Student: The target is a DUF4115 domain-containing protein from Meiothermus: MTVSYTLPPQYPTGTVVAILVQDETEVRTLFEGPVEAGFTLPAQEIIVRGAATFRVLINGEQVLETPL

The starting nanobody, numbered sequentially, is: EVQLVESGGGLVQAGGSLRLSCAASGFTISGSDTTWYRQAPGKEREWVAAIFRSGRTFYADSVKGRFTISRDNSKNTVYLQMNSLKPEDTAVYYCNVKIFRGGGGIDNYWGQGTQVTVSS

Computed backbone of the complex, before any changes:
């Protein structure tokens, strides 16, 4: 399945973004670090085991939780 | 039972140092993401620093170069070393932990906060 994310434009350069996929067996980090304004995680294929959730954290706070 | 206990706050003169602790019980801190936030009176809570499950650390621009977050897995504790303190650093400091559960859940826990006051 394919995932992507675009950081909303109000977040400044230096914002720390963490992007995770959590399934029944593990939590995978797709990205973590400081980003420039307008950051986009490129669309990518991932393989999940069982029920999975796509999560985005901005400066440590979860802002997105989407069932996959 | 999950508990987070912050400690190490206090009154210090500008230019001084403090080390905050976030001691965890009921779970293993190394498998979790830990973030420090602070809130001054009348202001919104702001992010300060994070140490992720990976061990990678990140800092807000306002504290970069002055604050260092670290984790001691043998003591199940995350630290925030605060150097070159400024009056603008005065706030209640909170640690927050995200615990990733088997079966796909995430739990979010907060400590009760520790006061840091920096006098000029």
């Amino acid at each position: 399945m394919t995932v992507s994310y675009t950081l909303p434009p109000q977040y400044p350069t230096g914002t720390v973004v963490a992007i995770l996929v959590q399934d029944e067996t593990e939590v995978r980090t797709l990205f973590e670090g400081p980003v420039e304004a307008g950051f986009t995680l490129p669309a990518q294929e991932i393989i999940v085991r069982g029920a999975a959730t796509f999560r985005v954290l901005i400066n440590g706070e979860q802002v997105l939780e989407t069932p996959l | 039972e999950v508990q987070l206990v912050e400690s190490g706050g206090g009154l210090v003169q500008a230019g001084g140092s403090l080390r905050l602790s976030c001691a965890a019980s009921g779970f293993t801190i190394s498998g979790s993401d830990t973030t420090w936030y602070r809130q001054a009176p009348g202001k919104e809570r702001e992010w300060v620093a994070a140490i992720f499950r990976s061990g990678r650390t990140f800092y807000a621009d306002s504290v970069k170069g002055r604050f260092t977050i670290s984790r001691d897995n043998s003591k199940n504790t995350v630290y925030l070393q605060m150097n070159s303190l400024k009056p603008e650093d005065t706030a209640v400091y909170y640690c927050n932990v995200k615990i990733f559960r088997g079966g796909g859940g995430i739990d979010n826990y907060w400590g009760q906060g520790t006061q840091v006051t920096v006098s000029s």

Tutor: The structures and binding changes we discuss are computed by a model, not measured.

Student: The first mutant has F58L in the binder's CDR2 loop and G104L in CDR3. F58 rests against target V16, E32, G33 and P34, while G104's backbone hydrogen-bonds to target R55. What happens?

Tutor: The pair is predicted to be neutral, so the start remains the working design. The binder docks differently, with L58 against target T13, G14 and P34, and L104 without a lasting partner.

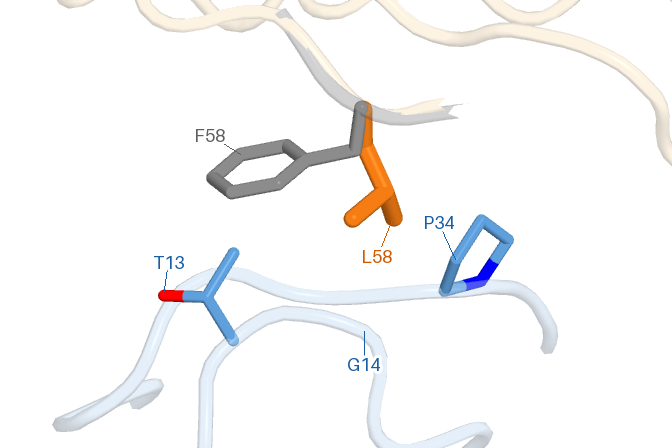
Overlay of F58L near target T13, G14 and P34, with the old side chain gray, the new orange and target residues blue. The close-ups each come from a single predicted structure, whose polar contacts are dashed; the discussion ignores those that don't recur across predictions.

Student: What about F52Q with G105S? Binder F52 covers target V16, A18 and E32, and G105's backbone bonds to target Q22.

Tutor: This mutant is predicted to bind far worse, and the model cannot place it reliably. Glutamine may suit the hydrophobic patch poorly, or serine may distort CDR3.

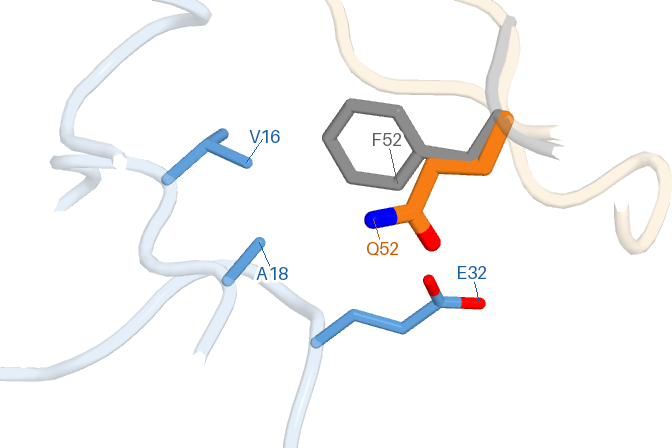
Overlay of F52Q with target V16, A18 and E32.

Student: And T35L with I106V? T35, in CDR1, grazes target N59 and G60, while I106 leans on target R55.

Tutor: Predicted binding is weaker, and the docking is uncertain. Leucine could crowd the target's loop, or the shorter valine could lose packing.

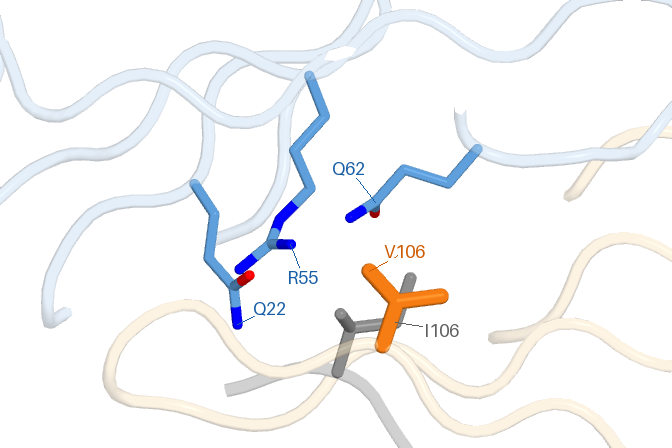
I106V with target Q22, R55 and Q62.

Student: Binder G103 just brushes target E24. What does G103K do?

Tutor: It is predicted to be neutral and is not kept. The lysine finds no stable contact, so a nearby opposite charge is apparently not enough.

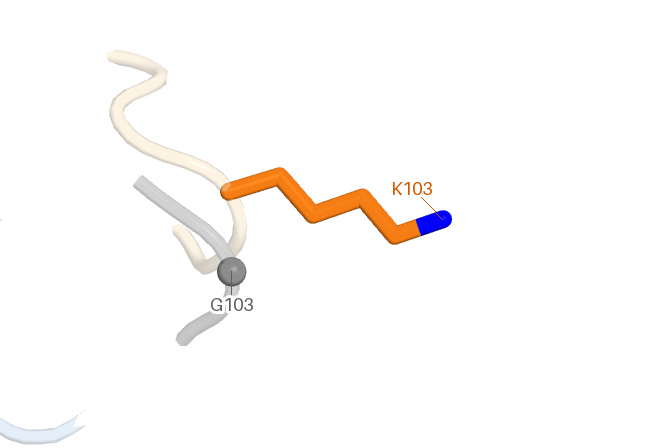
G103K, with no target residue close enough to draw.

Student: Next come S54R, F58Y and G104R. Binder S54 hydrogen-bonds to target E32, F58 lies across target V16 and E32 through P34, and G104's backbone bonds to target R55.

Tutor: Together they are predicted to be beneficial, and all enter the working design. Y58 preserves the ring's contacts and adds a hydrogen bond to target E32. R54 meets target T29, R104 skims target Q22, and binder F52 gains target G60. Tyrosine's hydroxyl plausibly helps, but its share cannot be separated.

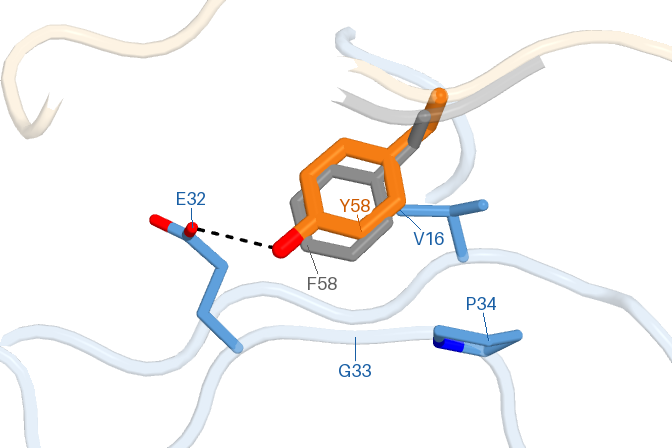
F58Y with target V16, E32, G33 and P34.

Student: How about D33N in CDR1 with G103K? The old residues lightly touch target L57 and E24, respectively.

Tutor: This mutant is predicted to bind better and becomes the working design. N33 still grazes target L57 and K103 grazes target D23, while binder F52 loses target V16 and binder K98 loses target L57. Those contacts do not explain the gain, though a more positive binder may suit this acidic surface.

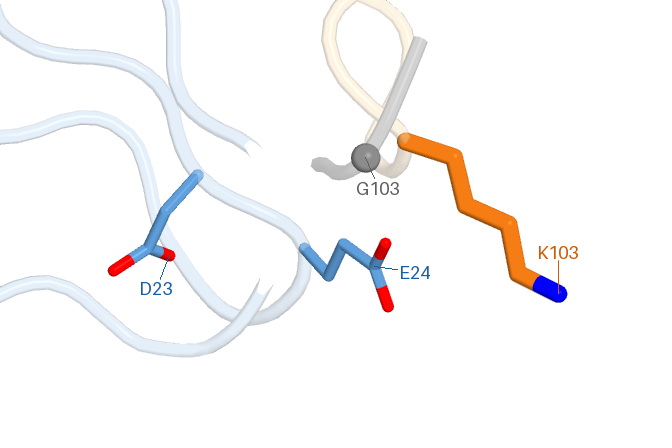
G103K with target D23 and E24.

Student: Binder R53 lies against target V27 and hydrogen-bonds to its backbone and to target T29. How does R53F fare?

Tutor: It is predicted to be strongly deleterious. The ring still contacts V27 but cannot form either hydrogen bond, which probably explains the loss. Neighboring contacts shift too, with binder R54 leaving target T29.

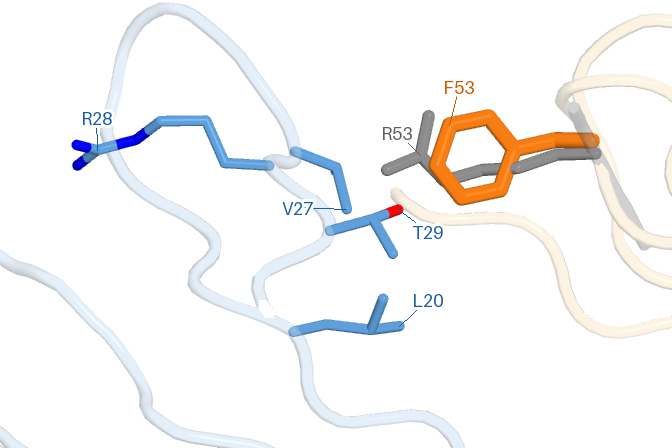
R53F with target L20, V27, R28 and T29.

Student: What of R54S, Y58F and K98F? The first two reverse edits at target T29 and E32. K98, in CDR3, bonds to target G60's backbone and contacts target E61.

Tutor: The model makes this mutant far less likely to bind. It docks differently, with F98 against target F31, F39 and P42, F58 against target G14 and P34, and S54 disengaged. Losing several polar contacts may unsettle the original orientation.

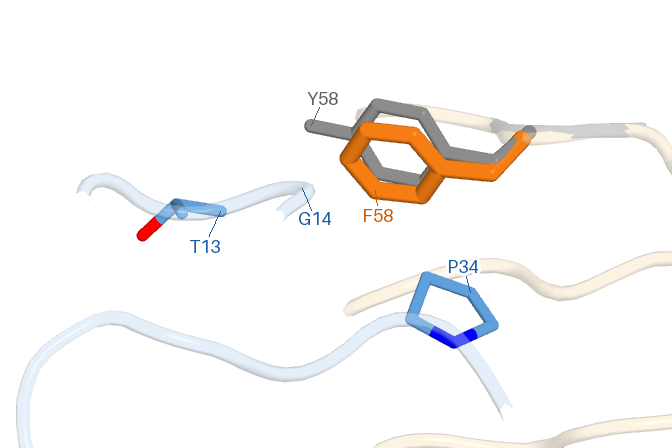
Overlay of Y58F with target T13, G14 and P34.

Student: And N33G, R53Y and G102R? Binder N33 skims target L57, R53 bonds to target V27 and T29, and G102 brushes target D23 through T25.

Tutor: They are predicted to be highly deleterious, leaving no dependable placement. That fits an aromatic ring replacing R53 poorly, although the other edits could contribute.

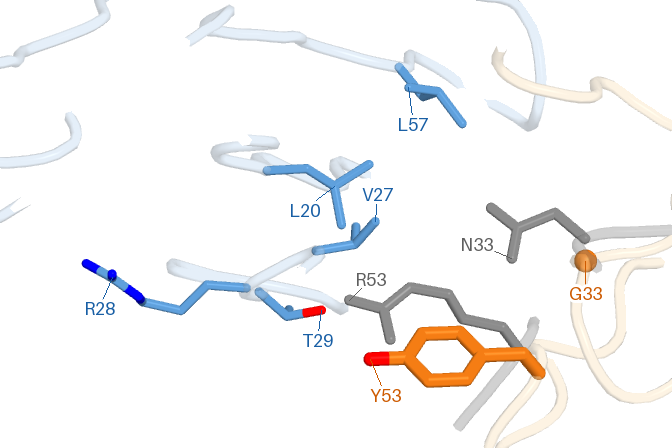
Overlay of R53Y and N33G with target L20, V27, R28, T29 and L57.

Student: What does K98L do, given the lysine's contacts with target G60 and E61?

Tutor: Binding is predicted to be much weaker, with no clear docking. Leucine's side chain cannot hydrogen-bond to G60, which may matter in this sequence context.

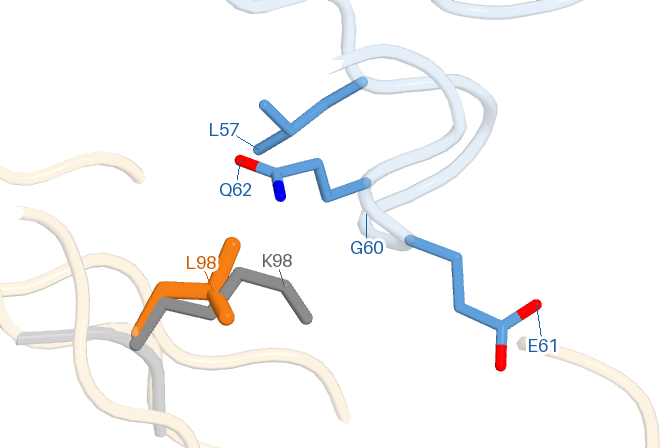
Overlay of K98L with target L57, G60, E61 and Q62.

Student: Consider Y58S with I106V. Binder Y58 covers the target's V16 and P34 patch and bonds to target E32, while I106 rests on target R55.

Tutor: This mutant is predicted to bind far worse. The binder shifts, leaving S58 faintly touching target T13 and G14, and V106 against target F31. Serine is probably too small to replace the ring, though valine may share the blame.

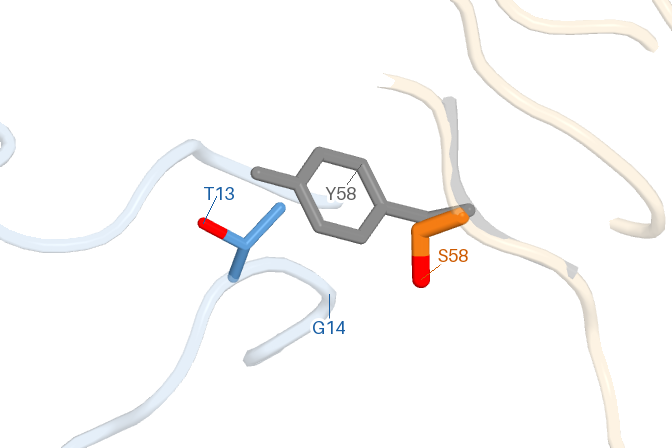
Overlay of Y58S with target T13 and G14.

Student: And Y58Q with R104V? Y58 holds that same patch. Binder R104 now lies along target D23, A51 and A52, its backbone bonded to target R55.

Tutor: The pair is predicted to be strongly deleterious, and no trustworthy complex emerges. Glutamine lacks the ring's flat surface, and valine lacks arginine's reach and charge. Either loss could matter.

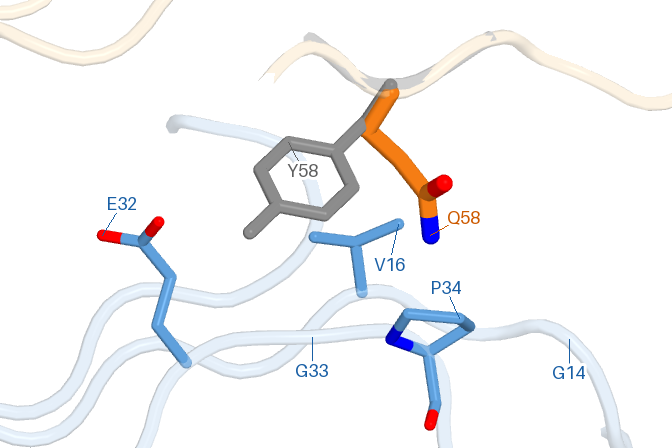
Overlay of Y58Q with target G14, V16, E32, G33 and P34.

Student: What about R53K with Y58G? R53 bonds to target V27 and T29, and Y58 to target E32.

Tutor: By the model, this mutant is less likely to bind. It sits differently, and neither new residue keeps a steady contact. Lysine retains the charge but perhaps not arginine's bonding geometry, while glycine removes the ring entirely.

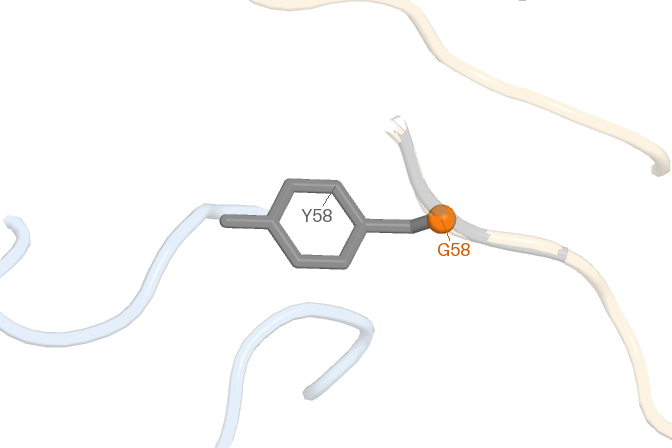
Overlay of Y58G, with no target residue close enough to draw.

Student: I99, in CDR3, has no consistent target contact. What does I99R do?

Tutor: It is predicted to be beneficial and joins the working design. R99 has no stable partner either, but binder F52 regains target V16 and K98 reaches target Q62, while binder R45 loses a salt bridge to target E61. The effect seems indirect, perhaps through loop shape or charge.

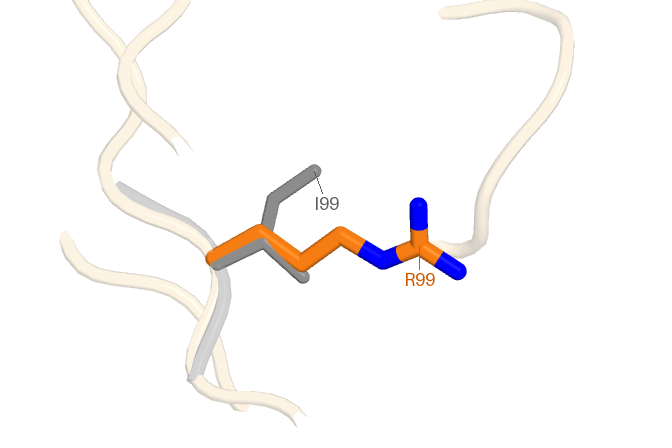
I99R, with no target residue near enough to show.

Student: How about Y58N with F100M? Y58 spans target V16 and E32 through P34, and F100 presses on target L20 and V27.

Tutor: Much weaker binding is predicted, with the binder's position unresolved. Both edits remove rings from hydrophobic patches, a likely cost that cannot be divided between them.

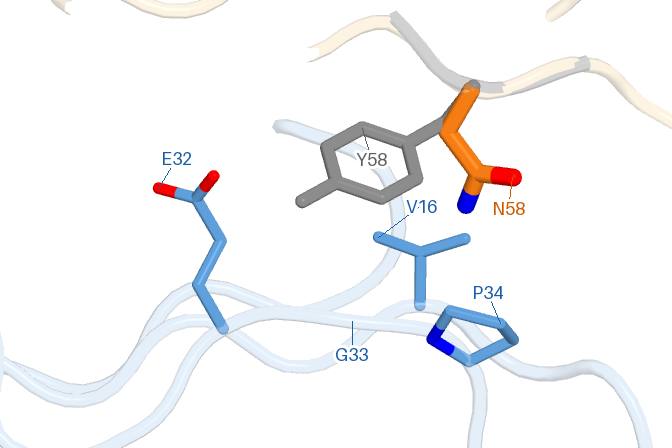
Overlay of Y58N with target V16, E32, G33 and P34.

Student: And K98L with R99 in place? The lysine now contacts target E61 and Q62 and still bonds to target G60.

Tutor: It is again predicted to bind far worse, without a reliable docking. R99 apparently does not make up for the lysine's lost contacts.

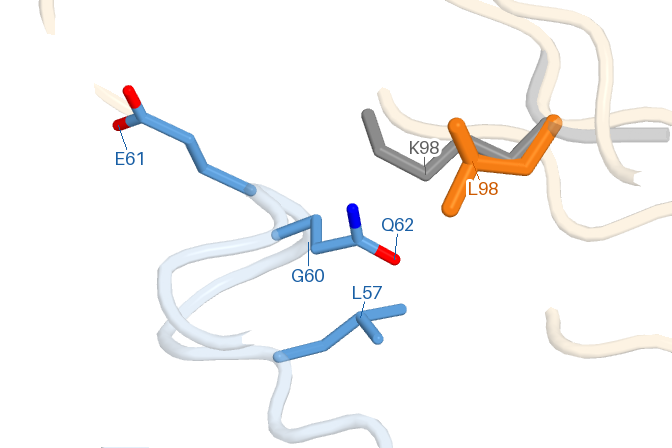
Overlay of K98L beside target L57, G60, E61 and Q62.

Student: What of F52R, R54Y and Y58T? In CDR2, F52 covers target V16, A18, E32 and G60, R54 meets target T29, and Y58 holds the patch around target P34.

Tutor: The combination is predicted to be highly deleterious, and its contacts are uncertain. Putting a charge on hydrophobic residues while removing the Y58 ring probably disrupts CDR2's fit.

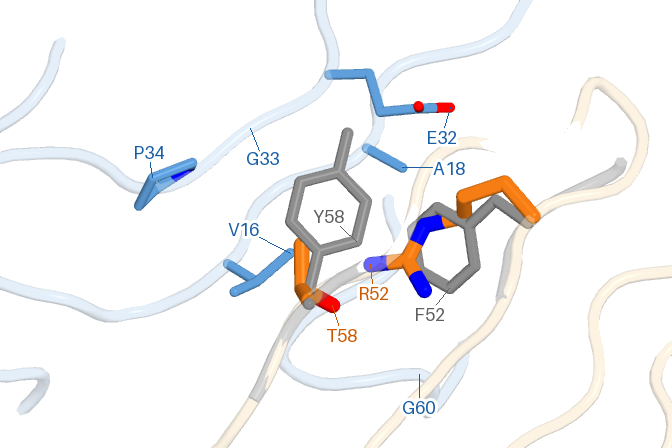
Overlay of F52R and Y58T with target V16, A18, E32, G33, P34 and G60.

Student: And R56S with K98L? R56, in CDR2, only grazes target E32, while K98 engages target G60, E61 and Q62.

Tutor: This mutant is predicted to bind more tightly and becomes the working design. S56 hydrogen-bonds to target E32, L98 settles against target L57, and binder R54 gains a hydrogen bond to target T29. Since K98L alone fares badly in the same background, R56S makes the difference. The small serine may seat CDR2 better, letting the two leucines meet, but R56S is untested alone.

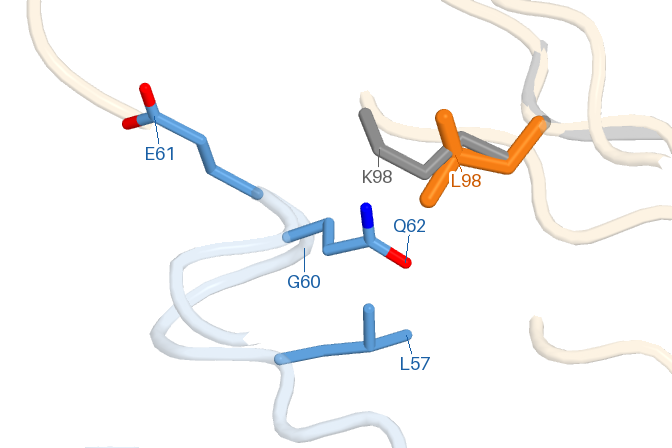
K98L with target L57, G60, E61 and Q62.

Student: Which design is best overall?

Tutor: This working design, carrying D33N, S54R, R56S, F58Y, K98L, I99R, G103K and G104R. It is predicted to bind far better than the start, with a confidently modelled interface: EVQLVESGGGLVQAGGSLRLSCAASGFTISGSNTTWYRQAPGKEREWVAAIFRRGSTYYADSVKGRFTISRDNSKNTVYLQMNSLKPEDTAVYYCNVLRFRGKRGIDNYWGQGTQVTVSS

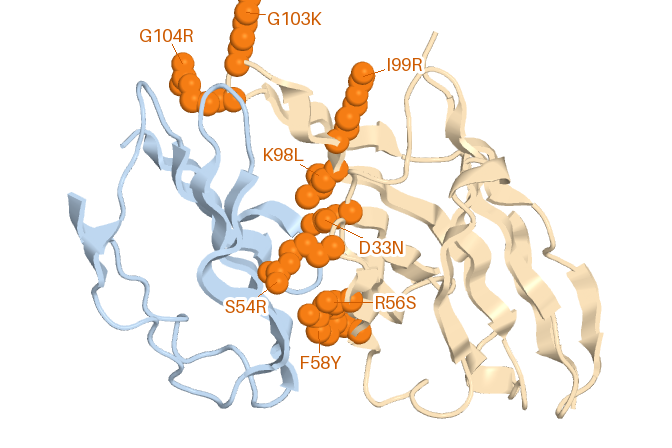
The final complex, with the target pale blue, the binder pale orange and side chains that differ from the start as orange spheres.

Student: What does this target want from a binder?

Tutor: The predictions favor aromatic rings over its exposed strands: binder F52 on target V16 and A18, Y58 on target V16 and E32 through P34, and F100 on target L20 and V27. The evidence for each comes from combined edits. Around the rings, they favor hydrogen-bond donors: binder R53 to target V27 and T29, R54 to T29, S56 and Y58 to target E32, and framework Y37 and W47 to target N59.

In CDR3, they favor backbone bonds to target Q22 and R55, binder I106 against R55, and positive charge near target D23 and E24, where binder R104 ends up in a salt bridge with E24. They argue against a ring at binder position 53, against small or polar nonaromatic replacements for the existing rings, and against leucine at 98 unless serine accompanies it at 56.